# Mutating a minibinder against a Mycolicibacterium DUF3846 protein

The target is a DUF3846 domain-containing protein from Mycolicibacterium, possibly just one domain of it.

Target sequence: MRDRGPTTYRLYVVAPDVTDVVTHAAGLIVDRVMAGWRVSVALVDAHDAWALRILGADTVDLGPELDSECCALAVASELYAEEGLPVTGGTDVLVWGESSDPGVRHALSAAARAFKAHALAAVGAPASSVDGFEDFCAAAGVQYRARVAR

Its site includes helical residues Met34, Ile54, Ala111 and Phe115, with neighbouring loops.

The starting 84-residue minibinder: SRLVEAMIRQAEAFFTAKSSIEMVEAFVADYRELAEATGEEGYRKLLEVLREILEAVRRSGSEDVEELRRYFIEKMREFDRRQQ

All structures and binding effects here are computed, not measured. Each mutant is built from and compared with the current lead, initially this starting design. Mutations are always in the binder and carry forward only where stated.

## p.Phe14Arg and p.Ser19Asn

Problem: Loop residue Phe14 rests against target Ile54 and His118, while Ser19 grazes His118. How do arginine and asparagine fare?

Solution: They bring a large predicted loss, with no reliable pose. Charge may suit this partly hydrophobic patch poorly, though neither mutation is isolated.

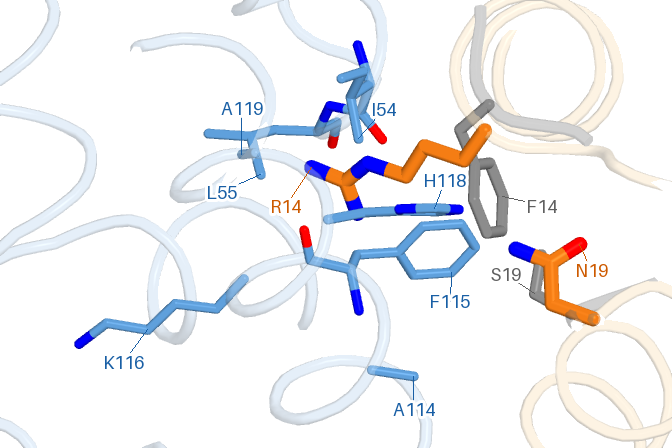
Mutations p.Phe14Arg and p.Ser19Asn overlaid on the earlier pose, with old side chains gray, new ones orange and target residues, including Ile54 and His118, blue. Each close-up shows one of several predicted models, with close polar atoms joined by dashes; some don't hold up in repeat predictions, and the text doesn't count them.

## p.Asp30Leu

Problem: Asp30, in helix 2, hydrogen-bonds to target Ser109 and the Ala110 and Ala111 backbone, but lies near the target's like-charged Asp31. What does leucine do?

Solution: A loss is predicted, and the pose is uncertain. Leucine may crowd this spot.

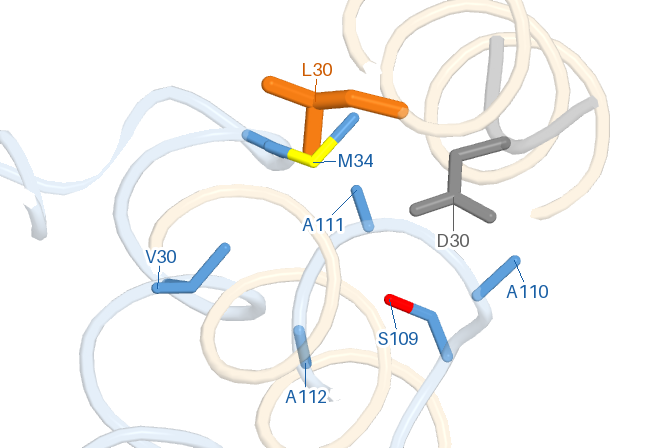
Mutation p.Asp30Leu on the earlier pose, near target Ser109 and Ala111.

## p.Ala26Leu and p.Asp30Phe

Problem: Ala26 and Asp30 both touch target Ala111. What if both grow?

Solution: The predicted loss is large, with no dependable pose. Crowding is again plausible, at either position.

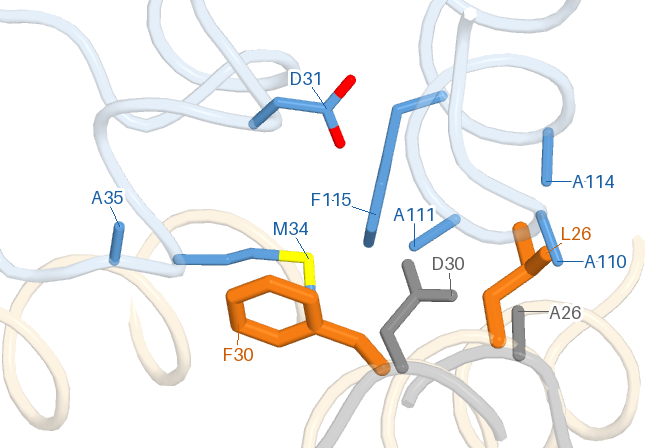
Mutations p.Ala26Leu and p.Asp30Phe on the earlier pose, near target Met34 and Ala111.

## p.Phe14Ile

Problem: Phe14 contacts target Ile54 and His118. How does isoleucine compare?

Solution: A predicted gain makes this the current lead. Ile14 meets target Phe115 and His118, perhaps fitting more comfortably. Binder Glu12 gains a salt bridge to target Arg53, while binder Leu3 loosens from target Met34.

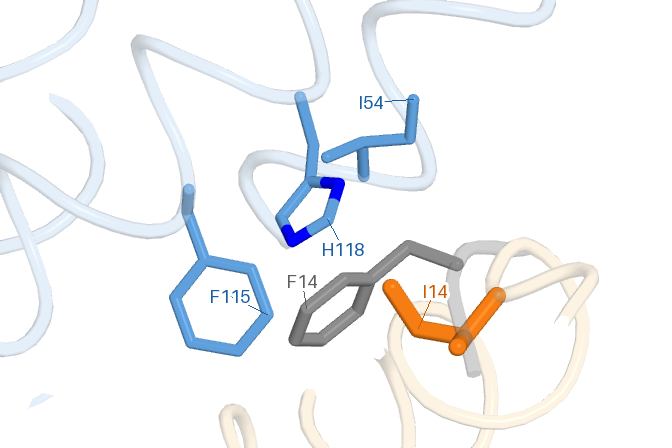
Mutation p.Phe14Ile beside target Ile54, Phe115 and His118.

## p.Leu3Asn

Problem: Loop residue Leu3 only brushes target Val33 and Met34. What does polar asparagine change?

Solution: Predicted binding is essentially unchanged, so the current lead stays. Asn3 hydrogen-bonds to the backbone of both residues, possibly offset by losing binder Glu12's salt bridge.

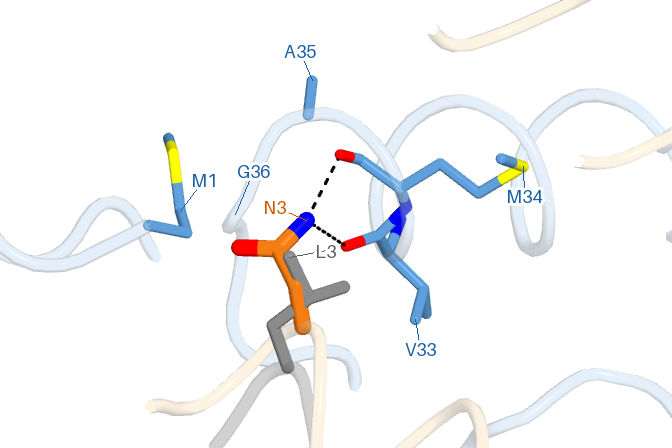
Mutation p.Leu3Asn beside target Val33 and Met34.

## p.Leu3Asn and p.Asp30Gly

Problem: Leu3 skims target Met34, and Asp30 hydrogen-bonds along target Ser109 to Ala111. What follows from asparagine with glycine?

Solution: The predicted gain is large, and both mutations join the current lead. Asn3 bonds to target Met34's backbone, and Gly30 makes little contact. Binder Glu22 and Ala26 reach target His118 and Phe115 respectively, although binder Ile14 and Phe27 lose some packing. Since Asn3 alone is neutral, glycine probably drives the gain, relieving crowding and repulsion from target Asp31.

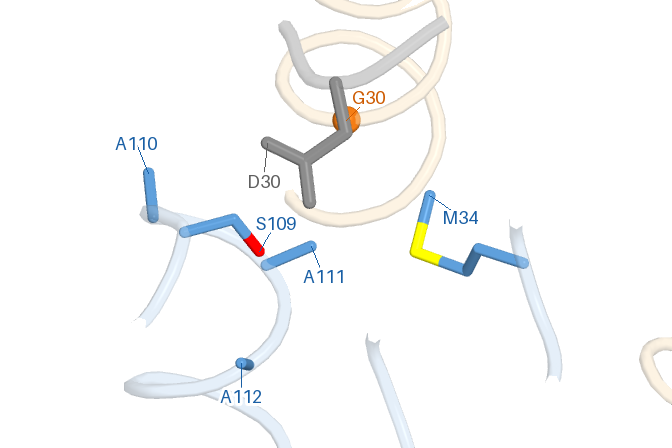
Mutation p.Asp30Gly beside target Met34, Ser109 and Ala111.

## p.Met23Lys

Problem: Met23, in helix 2, lies against target Phe115. How does lysine fare?

Solution: It causes a large predicted loss, leaving the pose unresolved. Burying a charge in this hydrophobic contact is probably costly.

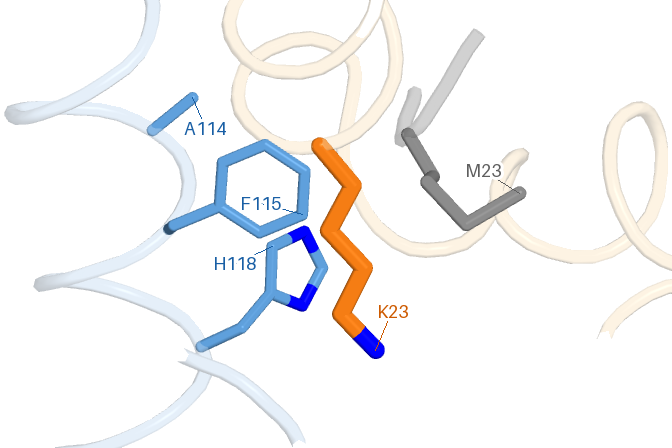
Mutation p.Met23Lys on the earlier pose, near target Phe115.

## p.Glu33Asp and p.Phe79Trp

Problem: Glu33 grazes target Ser109 and Ala110; Phe79, in helix 4, lacks lasting target contact. What if the first shortens and the second grows?

Solution: A large predicted loss follows. The binder sits differently, with Asp33 hydrogen-bonding to target His118. Trp79 makes no consistent target contact, and the contacts leave the cause unclear.

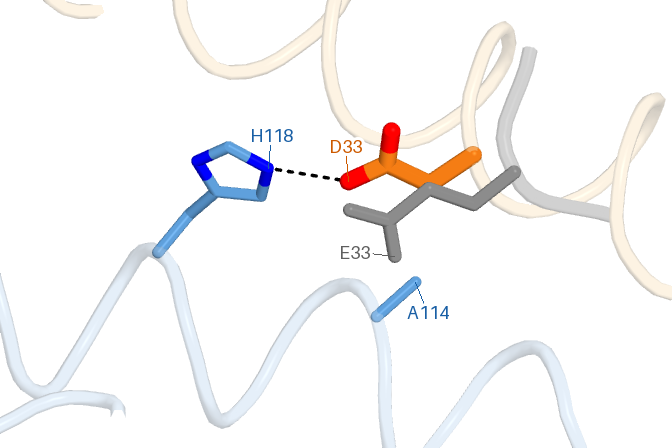
Mutation p.Glu33Asp near target Ala114 and His118, with the old binder laid onto the new pose.

## p.Ala6Leu and p.Phe79Ser

Problem: Ala6, in helix 1, brushes target Val33 and Gly56, while Phe79 is off the interface. What do leucine and serine do?

Solution: They give a large predicted loss and no trustworthy pose. Leu6 might crowd the target, or Ser79 might weaken the binder's fold.

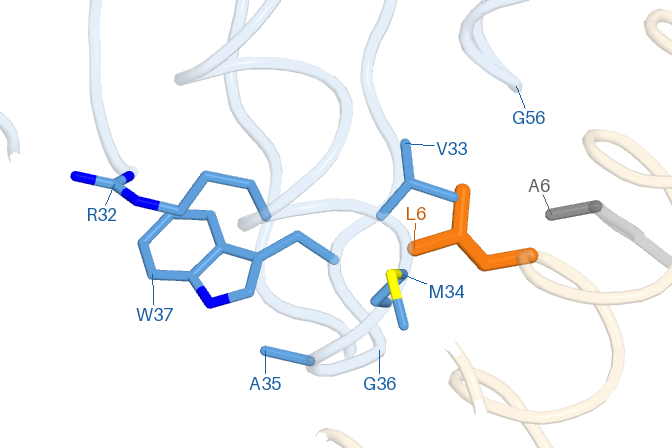
Mutation p.Ala6Leu on the earlier pose, near target Val33 and Gly56.

## p.Tyr31Gln and p.Phe79Trp

Problem: Tyr31, in helix 2, presses against target Met34 and hydrogen-bonds to its backbone; Phe79 has no regular target partner. How do glutamine and tryptophan compare?

Solution: This mutant shows a large predicted loss and cannot be placed confidently. Losing tyrosine's ring may matter, but so may Trp79.

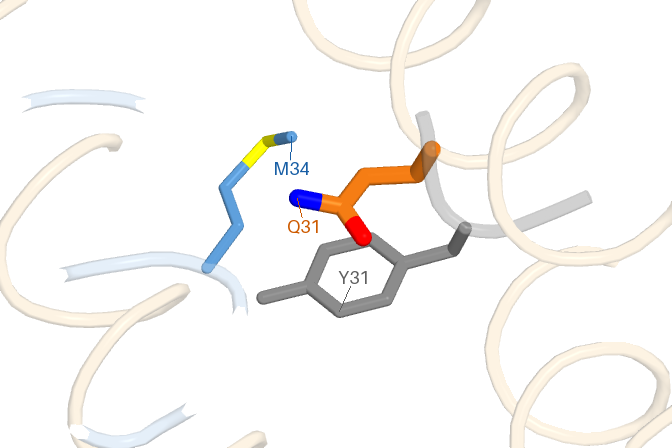
Mutation p.Tyr31Gln beside target Met34.

## p.Tyr31Ile and p.Glu33Tyr

Problem: Tyr31 holds target Met34, and Glu33 skims target Ser109 and Ala110. What about isoleucine and tyrosine?

Solution: The result is a large predicted loss, without a clear pose. Isoleucine's side chain cannot hydrogen-bond, which may contribute.

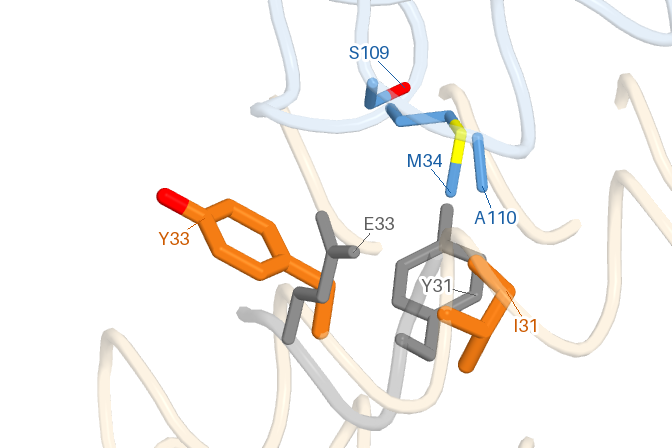
Mutations p.Tyr31Ile and p.Glu33Tyr on the earlier pose, near target Met34, Ser109 and Ala110.

## p.Gln10Ile and p.Ala13Tyr

Problem: In helix 1, Gln10 hydrogen-bonds to target Ile54's backbone, and Ala13 nestles against target Arg53 and Ile54. How do isoleucine and tyrosine fare?

Solution: A large loss is predicted, and the pose shifts. Both positions retain some packing but leave target Ile54, and contacts with target Met34, Trp50 and His118 drop away. The missing hydrogen bond or added bulk could be responsible.

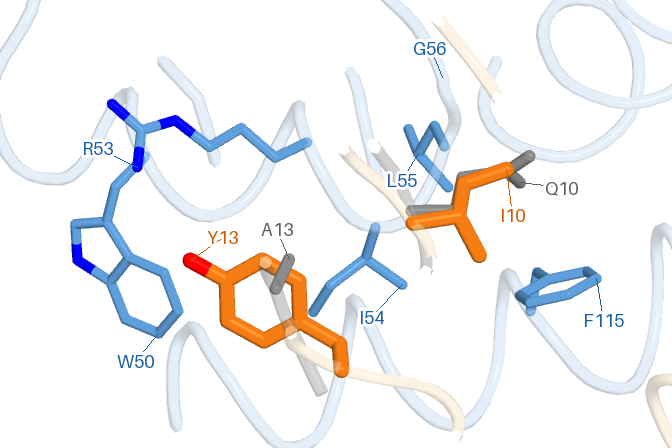
Mutations p.Gln10Ile and p.Ala13Tyr beside target Arg53, Ile54 and Phe115.

## p.Tyr31Val

Problem: Tyr31 offers target Met34 packing and a hydrogen bond. What does valine alone do?

Solution: It produces a large predicted loss, with no reliable pose. This isolates position 31, suggesting that tyrosine's reach, ring or hydroxyl matters.

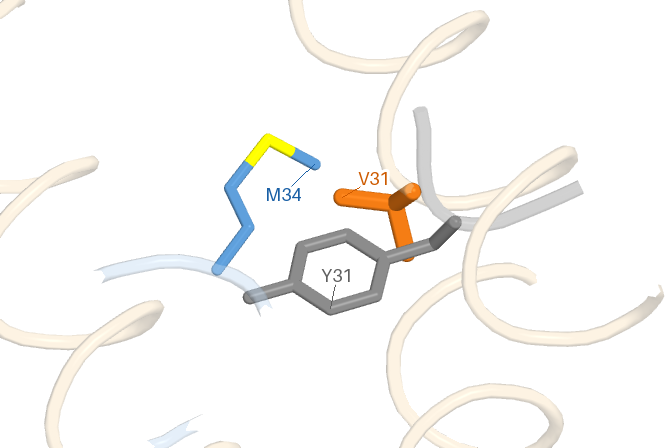
Mutation p.Tyr31Val on the earlier pose, near target Met34.

## p.Ser1Asp and p.Gln10Asn

Problem: Ser1 grazes target Arg2, while Gln10 touches target Ile54 to Gly56 and Phe115. What follows from aspartate and asparagine?

Solution: The predicted loss is large and the pose uncertain. The shorter amide may miss target Ile54's backbone, though Asp1 could contribute.

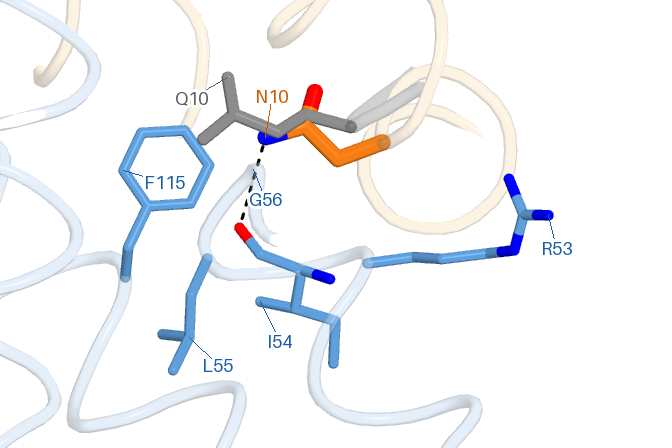
Mutation p.Gln10Asn beside target Ile54, Gly56 and Phe115.

## p.Arg2Val and p.Ile14Phe

Problem: Binder Arg2 lies against the target's like-charged Arg38, and Ile14 now lacks steady contact. What do valine and a restored phenylalanine do?

Solution: Together they yield a predicted gain and enter the current lead. Val2 has no lasting target contact, while Phe14 meets target Ile54, Phe115 and His118. Binder Asn3 switches its backbone bond to target Trp37, and binder Ala6 and Arg9 add packing. Reduced repulsion may help, as may a ring that fits better in this altered background; neither is isolated.

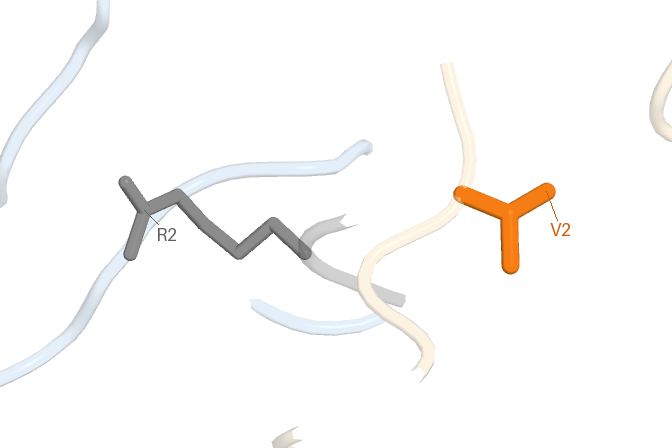
Mutation p.Arg2Val, with the old binder laid onto the new pose.

## p.Ala13Leu and p.Tyr31Thr

Problem: Ala13 touches target Arg53 and Ile54, and Tyr31 engages target Met34. How do leucine and threonine compare?

Solution: They bring a large predicted loss and an unresolved pose. Removing tyrosine could suffice, judging from p.Tyr31Val.

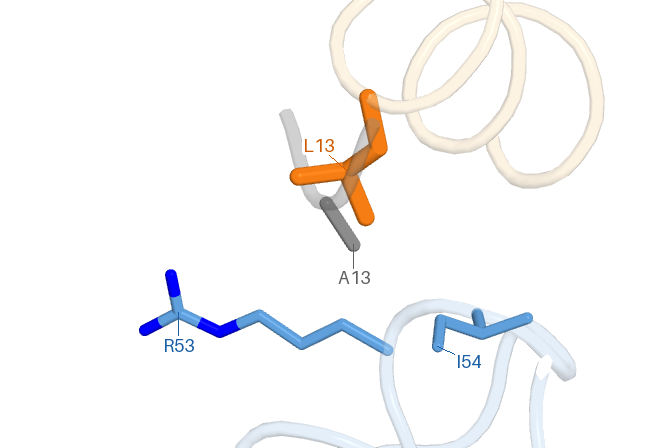
Mutation p.Ala13Leu beside target Arg53 and Ile54.

## p.Ala26Gly and p.Glu33Gln

Problem: Ala26 rests on target Phe115, while Glu33 brushes target Ser109 and Ala110. What do glycine and glutamine change?

Solution: A large predicted loss results. Both new residues merely graze the target, and binder Phe15 leaves target Trp50. Glycine may sacrifice packing or helix stability.

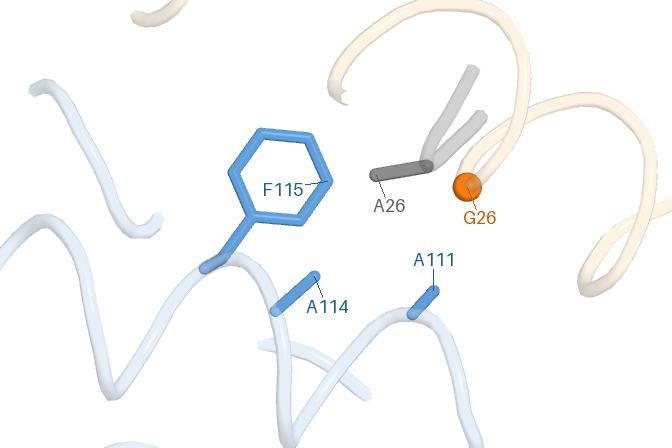
Mutation p.Ala26Gly beside target Ala111 and Phe115.

## p.Glu12Asp and p.Phe14Tyr

Problem: Glu12 forms a salt bridge with target Arg53; Phe14 contacts target Ile54, Phe115 and His118. How do these conservative mutations fare?

Solution: The pair gives a large predicted loss. Asp12 loses the bridge, probably being too short, and Tyr14 retains only target Ile54. Packing on target Trp50 also disappears.

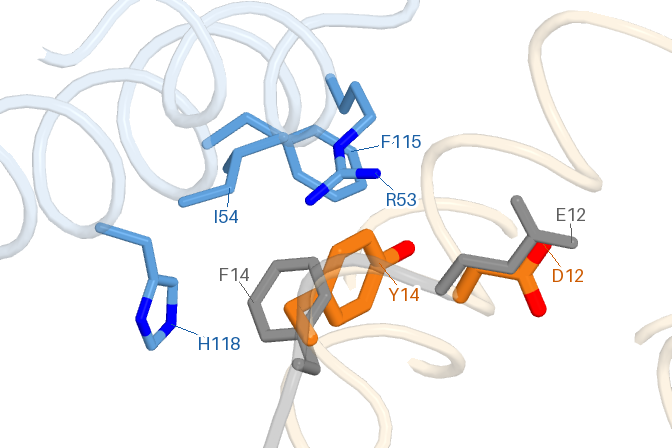
Mutations p.Glu12Asp and p.Phe14Tyr beside target Arg53, Ile54 and His118.

## p.Arg9Trp and p.Phe14Tyr

Problem: Arg9 hydrogen-bonds to the backbone of target Gly56 and Ala57; Phe14 touches target Ile54, Phe115 and His118. What about tryptophan and tyrosine?

Solution: A loss is predicted. Trp9 lies along target Gly56 to Asp58 without those bonds, and Tyr14 misses target Ile54. Either change could explain it.

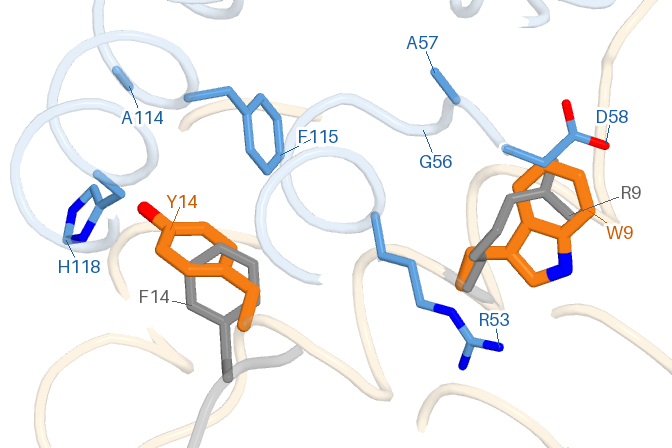
Mutations p.Arg9Trp and p.Phe14Tyr beside target Gly56, Ala57 and Phe115.

## What this target wants

The best design comes from the p.Arg2Val and p.Ile14Phe mutant. It differs from the start by p.Arg2Val, p.Leu3Asn and p.Asp30Gly, with a large predicted gain and a confidently modelled interface.

Final sequence: SVNVEAMIRQAEAFFTAKSSIEMVEAFVAGYRELAEATGEEGYRKLLEVLREILEAVRRSGSEDVEELRRYFIEKMREFDRRQQ

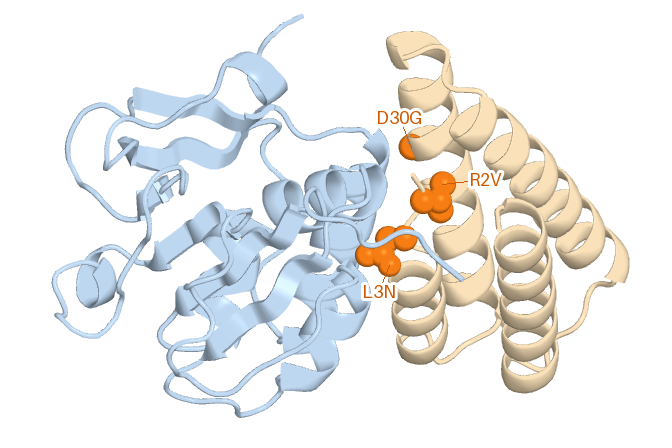
The final complex, with the target pale blue, the binder pale orange and side chains differing from the start as orange spheres.

The predictions favor hydrophobic binder residues around target Phe115: Phe14, Met23, Ala26 and Phe27, with isoleucine preferred at 14 in the starting background. They also favor side chains that hydrogen-bond to target backbone, most clearly binder Tyr31 at target Met34, alongside binder Asn3, Arg9 and Gln10. Binder Glu12 supplies an acid long enough to reach target Arg53.

On the binder, the predictions favor glycine at 30 and disfavor bulk there, lysine at 23 and replacement of Tyr31. Paired mutations suggest, less firmly, keeping alanine at 6, 13 and 26, and avoiding tyrosine at 14 and positive charge beside target Arg38.